The starting design is an antibody Fv against a bacterial TIGR02647 family protein, and the modelling cannot place it on that target with confidence. All structures and binding effects here are computed predictions, not laboratory measurements.

Target: MLTPPPKLTPDLVAELNFLAHYDLDTMQEGIKVHKDAEPAVIAAVQRLHDKKLVTLADGGYLTALGREVAEALQSTLTILAAK

Starting design: VH: EVQLVESGGGLVQPGGSLRLSCAASGFTFSRKDMNWVRQAPGKGLEWVGEIYGEINSYTTHYAESVKGRFTISRDDSKNSLYLQMNSLKTEDTAVYYCARDSVQRYDGFLIEFDEMPWGQGTTVTVSS VL: DIVMTQTPLSLSVTPGQPASISCKSSQSFDDDDSELGFNWVLQKPGQSPQRLIYEISKRDSGVPDRFSGSGSGTDFTLKISRVEAEDVGVYYCMQTLDGWTFGQGTKLEIK

Predicted starting complex, target first:
């Protein structure tokens, strides 16, 4: 029985794209998604909040866990986007 | 911590030129839209113009009162914003502030930052 | 061009009393994107401007809860429930939807 490797689903990509917007050089910037954003973005930010990665249902600040994820993400993107 | 520090103000004659600088620190400068605002002595705040960040192709917009005379630019490698002022008039006398926009549009969503930092200002005096 | 019109232009208030500042816009802020673009800014004597209120009614970090914003369409109000000495300065309404535009400013003084 094979356990398939984790796959980047459209839902996960949307969550990662939102997390990538945080400026990790500061602790004092929050971000929010407005109610007229695309439904997929609104839903992704809600899922991030449900997972306790951001402080508000529409974004806010990164939690401690959210910052760990965002740092790993930006490090990964830096390596993969290297030209 | 976020800091914006303007410099380059001074006394200049009508018709002259001056270049202002705004040094930014404490945030990823290349990703942020920036604005210039001025305040004439005893008057209110007046927007001068804006320059978008890298993701929005550094697009600029200007107030009608300065269009054609002022140019906004940036050097992301130096975390610096500039205002080139040409053909200066006495009504350009003001304190000039740089400020970071708190709202940006990206494909597919809007982002609002919960801070709108301003610099301390630099004074430009245009007189004979 | 978007015009922002404030009233009153000057306000003198006894400490502990309420204050109210109105702002009328020449362009409506009825949709959700437009809410994003309406702010209140305070410039205290000798200082740079600082934002107090964003999205019509949301307080910036560190702004006391005696400040409240409200409004819709073209009519907006900033209220201070109990004015304190540190509240002196010039208050501006501001839009950021199409460039930036400021109201004329309302000077708040303590009497």
């Amino acid at each position: 029985m094979l356990t398939p490797p984790p796959k980047l689903t459209p839902d996960l990509v949307a969550e990662l794209n939102f997390l990538a917007h945080y400026d990790l050089d500061t602790m004092q910037e929050g971000i929010k998604v407005h109610k007229d954003a695309e439904p997929a973005v609104i839903a992704a930010v809600q899922r991030l909040h449900d997972k306790k990665l951001v402080t508000l249902a529409d974004g806010g600040y990164l939690t401690a866990l959210g910052r760990e994820v965002a740092e790993a993400l930006q490090s990964t993107l830096t390596i993969l986007a290297a030209k | 911590e976020v800091q914006l520090v303007e410099s380059g103000g001074g006394l200049v004659q009508p018709g002259g030129s001056l270049r202002l600088s705004c040094a930014a620190s404490g945030f990823t400068f290349s990703r942020k839209d920036m604005n210039w605002v001025r305040q004439a002595p005893g008057k209110g705040l007046e927007w001068v113009g804006e320059i978008y960040g890298e993701i929005n192709s550094y697009t600029t917009h200007y107030a009608e009162s300065v269009k054609g005379r002022f140019t906004i630019s940036r050097d992301d490698s130096k975390n610096s914003l500039y205002l080139q002022m040409n053909s200066l008039k006495t009504e350009d006398t003001a304190v000039y502030y740089c400020a970071r926009d708190s709202v940006q549009r990206y494909d597919g969503f809007l982002i609002e930052f919960d801070e709108m930092p301003w610099g301390q200002g630099t004074t430009v005096t245009v007189s004979s | 061009d978007i015009v922002m019109t404030q009233t009153p232009l000057s306000l003198s208030v006894t400490p502990g009393q309420p204050a109210s500042i109105s702002c009328k816009s020449s362009q409506s802020f009825d949709d959700d994107d437009s809410e994003l673009g309406f702010n209140w800014v305070l410039q205290k004597p000798g200082q740079s401007p600082q934002r107090l209120i964003y999205e019509i009614s949301k307080r910036d970090s560190g702004v006391p809860d005696r400040f409240s914003g409200s409004g819709s369409g073209t009519d907006f109000t900033l209220k201070i429930s109990r004015v304190e000495a540190e509240d002196v300065g010039v208050y501006y309404c501001m839009q950021t939807l199409d460039g930036w535009t400021f109201g004329q400013g309302t000077k708040l003084e303590i009497k």

Binder residues are marked heavy or light and numbered sequentially along each chain, not by an antibody scheme.

## Mutant 1: heavy L110I

Problem: What is the predicted binding consequence of heavy L110I?

Solution: None. In CDR-H3, heavy Ile110 forms a backbone hydrogen bond with target His34 and rests against target His34 and Ala37. The original leucine has no reliable placement for comparison. The starting design remains the best design so far.

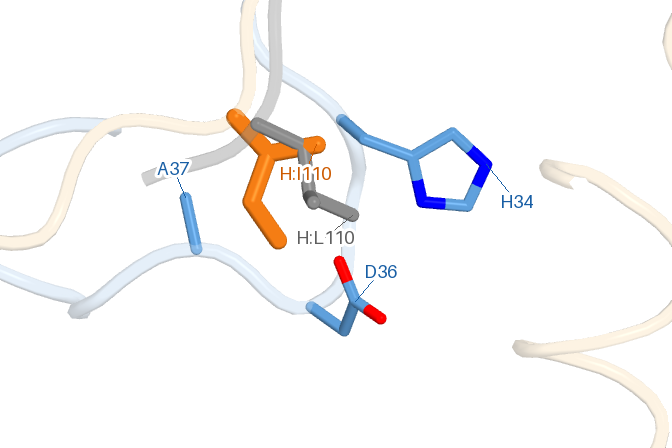
Heavy L110I, with the old side chain gray, the new one orange, and target His34, Asp36 and Ala37 blue. In every panel, a dashed line is a polar contact in that particular model; only those that persist from model to model count as bonds in the text.

## Mutant 2: light E55H

Problem: What does light E55H do to predicted affinity?

Solution: It leaves it about the same. CDR-L2 loses a negative charge, but the binder's placement is uncertain both before and after, so there are no contacts to interpret. Light Glu55 stays.

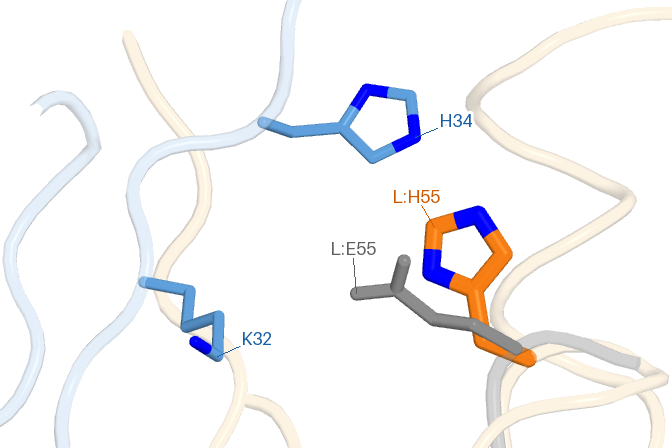
Light E55H, shown with target Lys32 and His34.

## Mutant 3: heavy F113D

Problem: If we introduce heavy F113D, should we expect the binder to improve?

Solution: Yes, a large improvement is expected. With aspartate replacing phenylalanine in CDR-H3, the binder takes a defined position on the target. Heavy Asp113 lies near target Glu29, however, and like charges normally repel, so this contact does not explain the gain. The edit is carried forward.

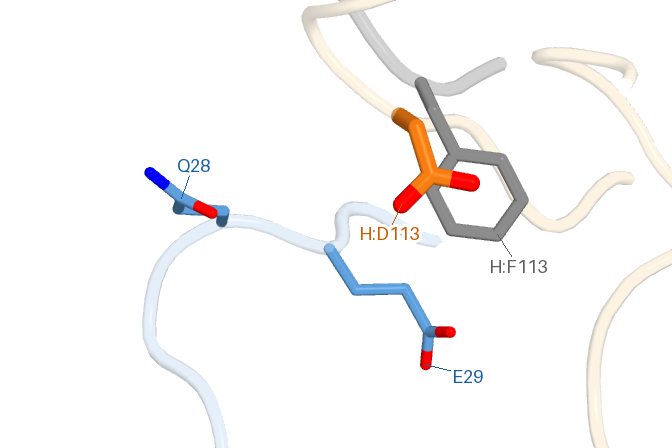
Heavy F113D with target Gln28 and Glu29, the old binder laid onto the new pose.

## Mutant 4: heavy R31Y/F109H/E112V

Problem: What is the verdict on heavy R31Y/F109H/E112V?

Solution: Strongly detrimental, by prediction. In the best design so far, heavy Arg31 of CDR-H1 forms salt bridges with target Asp23 and Glu29. In CDR-H3, heavy Phe109 nestles against target Phe18, His21, Ile31 and Val33, while heavy Glu112 pairs with target Lys32. The mutant removes both charges, puts a more polar ring at a largely hydrophobic patch, and can no longer be placed reliably. No single edit can be blamed, and none is kept.

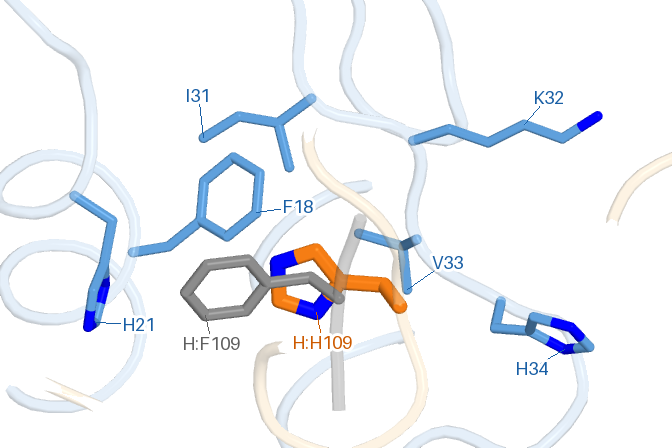
Heavy F109H with target Phe18, His21, Ile31, Lys32, Val33 and His34.

## Mutant 5: heavy E112K

Problem: Is predicted binding diminished in the heavy E112K mutant?

Solution: No, it is greatly enhanced. Heavy Lys112 keeps the backbone hydrogen bond to target Gly30 but gives up the glutamate's packing and salt bridge with target Lys32. Meanwhile, light Asp33 gains salt bridges to target Lys32 and Lys35. The lost bridge thus appears dispensable, though the new ones need not be the cause of the gain. This becomes the best design so far.

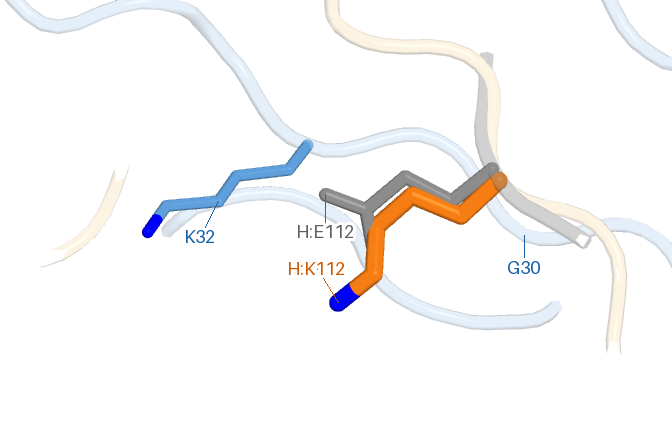
Heavy E112K with target Gly30 and Lys32.

## Mutant 6: heavy D114F

Problem: Does heavy D114F impair modelled binding?

Solution: Yes, it is impaired. Heavy Asp114 in CDR-H3 touches target Gln28 and Tyr61, hydrogen-bonding backbone to backbone with the first and also bonding to the second. Phenylalanine retains only packing against target Tyr61, and heavy Arg105 loses its hold on target His34. The ring seems a poor trade for the aspartate's polar contacts, and the edit is dropped.

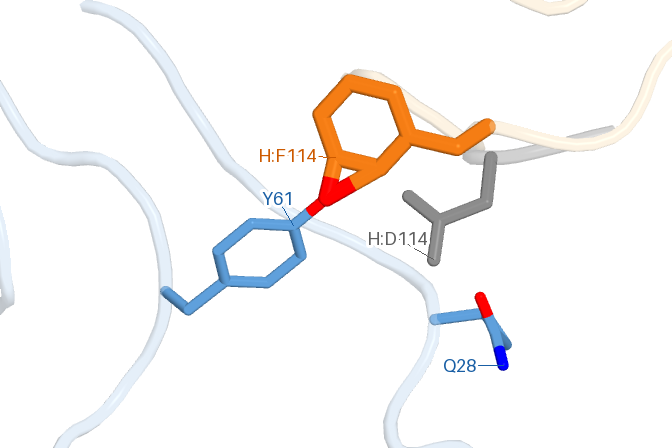
Heavy D114F with target Gln28 and Tyr61.

## Mutant 7: heavy K32L

Problem: Briefly, what is the predicted binding consequence of heavy K32L?

Solution: A steep decline. Heavy Lys32 in CDR-H1 forms a salt bridge with target Glu29. Leucine cannot, and the binder's placement becomes uncertain, suggesting that this charge pair helps anchor it. The lysine stays.

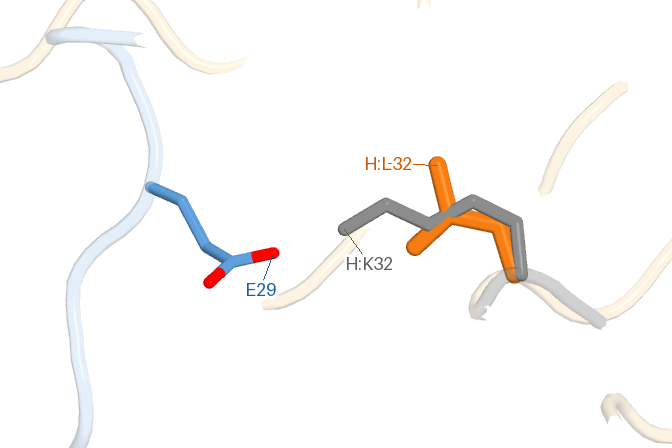
Heavy K32L with target Glu29, the mutant laid onto the earlier design's pose.

## Mutant 8: heavy K112Q

Problem: What does heavy K112Q do to computed affinity?

Solution: It reduces it sharply. Neutral glutamine preserves the backbone hydrogen bond with target Gly30, while light Asp33 loses its salt bridge to target Lys35. So small a change in contacts does not readily account for so large a drop. Heavy Lys112 is retained.

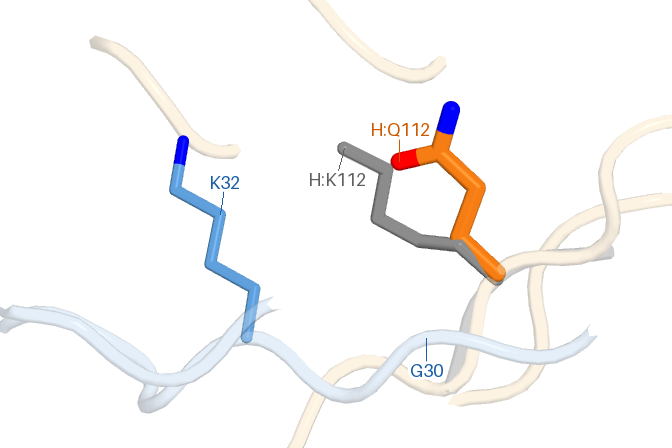
Heavy K112Q with target Gly30 and Lys32.

## Mutant 9: heavy F109S/E115H, light D32R

Problem: Should we expect improvement from heavy F109S/E115H together with light D32R?

Solution: No, expect a large decline. Heavy Phe109 covers the hydrophobic patch, here including target Val41. Heavy Glu115 only grazes target Gln28, as light Asp32 of CDR-L1 does target Lys32. The mutant sits differently, and none of its three new residues holds a lasting contact. Losing the large nonpolar side chain is a plausible cause, but it is not isolated here. All three edits are discarded.

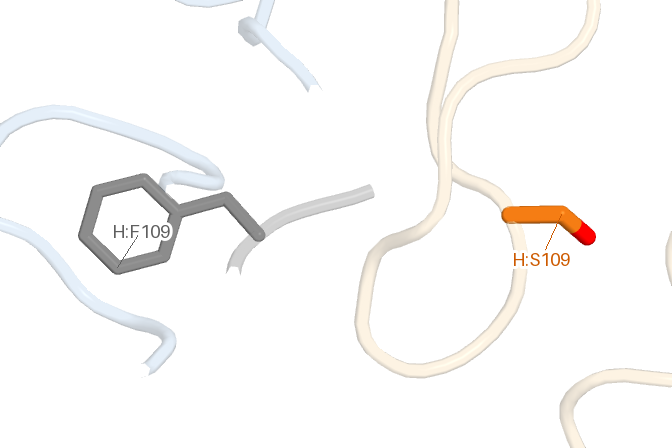
Heavy F109S, the old binder laid onto the new pose, with no target residue near enough to draw.

## Mutant 10: heavy L110R

Problem: What is the verdict on heavy L110R?

Solution: It is predicted to be highly detrimental. Heavy Leu110 pairs its backbone with target Lys32 and leans against target Lys32 and His34. With arginine, these contacts vanish and the binder shifts. Since isoleucine is tolerated in the starting design, the trouble may be a long, positive side chain beside the target's lysine. Leucine stays.

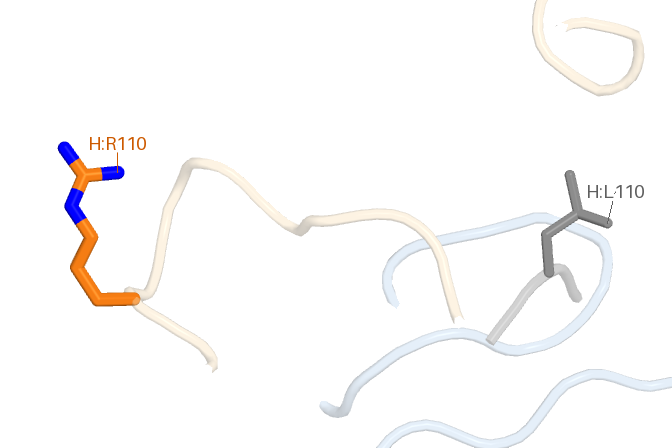
Heavy L110R, the old binder laid onto the new pose, with no target residue within drawing range.

## Mutant 11: heavy K112F

Problem: Is computed binding diminished in the heavy K112F mutant?

Solution: No, it is essentially unchanged. The backbone bond to target Gly30 persists, and the ring lies against target Gly30, Ile31, Lys32 and Tyr61. In exchange, light Asp33 loses both salt bridges, heavy Leu110 stops packing against target Lys32, and light Lys58 comes close to that same positive residue. The new packing may offset these costs. The best design so far keeps heavy Lys112.

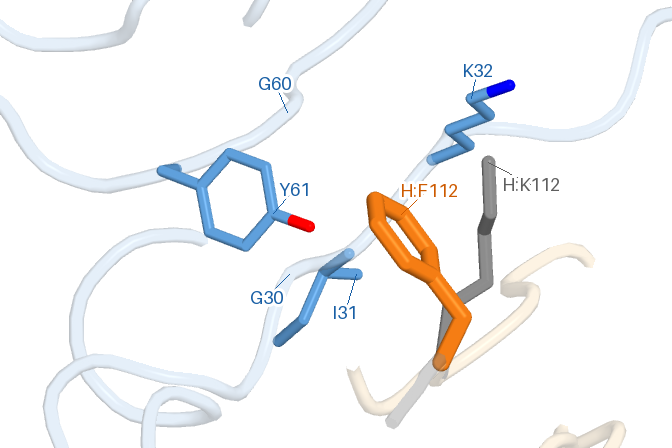
Heavy K112F with target Gly30, Ile31, Lys32, Gly60 and Tyr61.

## Mutant 12: heavy F109Y/L110Y/K112H

Problem: Does heavy F109Y/L110Y/K112H impair predicted binding?

Solution: Yes, severely. All three positions disengage, giving up the hydrophobic patch and the backbone bonds to target Lys32 and Gly30. Heavy Arg105 also leaves target His34, and heavy Tyr106 leaves target His21. Three polar rings may fit poorly along this closely paired stretch, though their separate effects are unknown. None is carried forward.

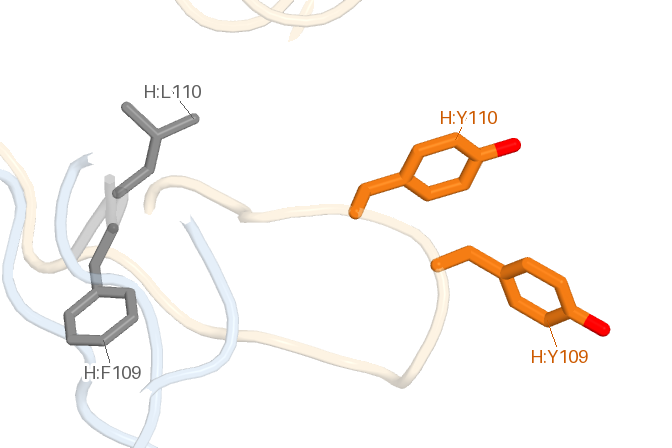
Heavy F109Y/L110Y, the old binder laid onto the new pose, with no target residue close enough to show.

## Mutant 13: heavy I111V

Problem: If we introduce heavy I111V, should we expect a better binder?

Solution: No, expect a much weaker one. Valine is just one carbon smaller, and either side chain at this CDR-H3 position touches target Glu29. Elsewhere, heavy Arg105 loses target His34 and light Asp33 loses its bridge to target Lys35. Isoleucine may support the loop's shape, but the local contacts do not show why it matters. It stays.

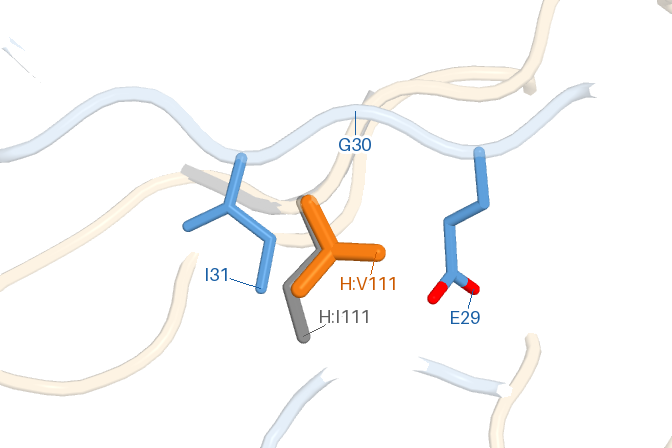
Heavy I111V with target Glu29, Gly30 and Ile31.

## Mutant 14: heavy R31D

Problem: What is the verdict on heavy R31D?

Solution: Very detrimental, as modelled. Heavy Arg31 bridges target Asp23 and Glu29 and hydrogen-bonds to the backbone of target His21. Aspartate reverses the charge facing these two acids and probably repels them. The mutant has no dependable placement, and arginine is retained.

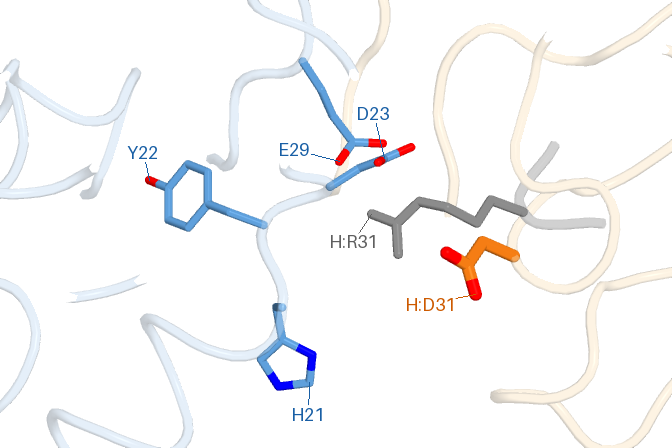
Heavy R31D with target His21, Tyr22, Asp23 and Glu29.

## Mutant 15: heavy R105S/F109L, light D32S

Problem: Is predicted binding diminished by heavy R105S/F109L together with light D32S?

Solution: No, it is enhanced. Heavy Leu109 still covers target Phe18, His21, Ile31 and Val33, though it no longer reaches Val41. Light Ser32 hydrogen-bonds to target Lys32, which the aspartate only brushes. Heavy Ser105 in CDR-H3 gives up the arginine's contacts with target His34, and light Asp33 loses its bridge to target Lys35, so neither interaction appears essential. The preserved nonpolar packing and new hydrogen bond may help, but credit belongs to the combination. All three edits are kept.

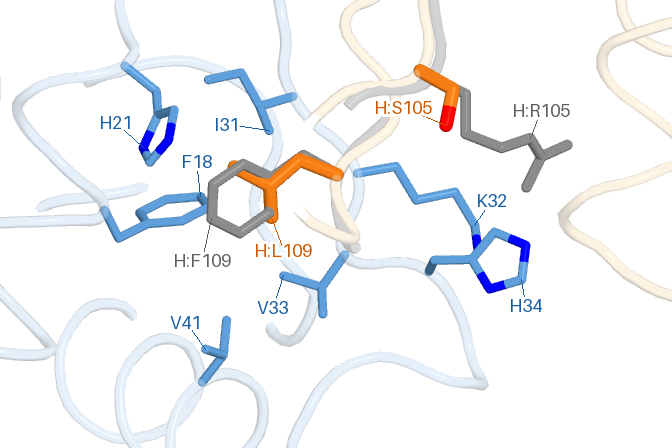
Heavy R105S/F109L with target Phe18, His21, Ile31, Lys32, Val33, His34 and Val41.

## What this target wants

The best design overall carries heavy R105S/F109L/E112K/F113D and light D32S. It has a confidently modelled interface and is predicted to bind far better than the start.

Final design: VH: EVQLVESGGGLVQPGGSLRLSCAASGFTFSRKDMNWVRQAPGKGLEWVGEIYGEINSYTTHYAESVKGRFTISRDDSKNSLYLQMNSLKTEDTAVYYCARDSVQSYDGLLIKDDEMPWGQGTTVTVSS VL: DIVMTQTPLSLSVTPGQPASISCKSSQSFDDSDSELGFNWVLQKPGQSPQRLIYEISKRDSGVPDRFSGSGSGTDFTLKISRVEAEDVGVYYCMQTLDGWTFGQGTKLEIK

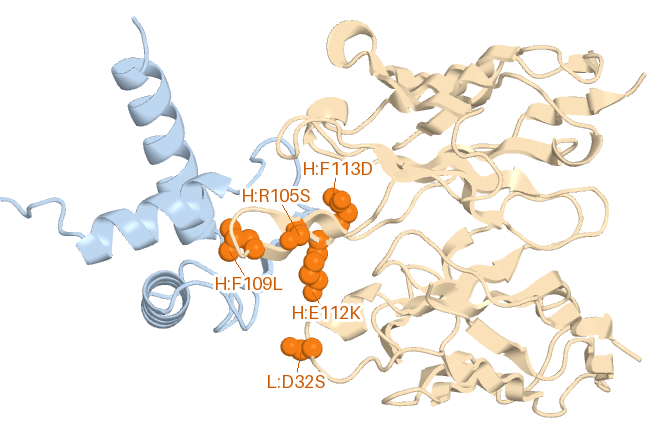
The final complex, with the target pale blue, the binder pale orange, and side chains that differ from the start as orange spheres.

The predictions favor a CDR-H3 running alongside the target's strand, with heavy positions 108, 110, 112 and 114 bonding backbone to backbone with target His34, Lys32, Gly30 and Gln28. Along it, they favor a nonpolar leucine or phenylalanine at heavy 109 for the hydrophobic patch, leucine at 110, isoleucine at 111, and aspartates at 113 and 114. At heavy 112, lysine and phenylalanine fare alike and far better than glutamate or glutamine, a pattern that charge alone does not explain.

Around that loop, they favor positive heavy Arg31 and Lys32 facing the acidic patch of target Asp23 and Glu29. In the final model, light Asp31, Ser32 and Asp33 supply acidic and polar partners for target Lys32 and Lys35.

The predictions disfavor removing or reversing the CDR-H1 charges, arginine at heavy 110, valine at heavy 111, and phenylalanine at heavy 113 or 114. Polar side chains at heavy 109 also look risky, although that evidence comes only from combined edits.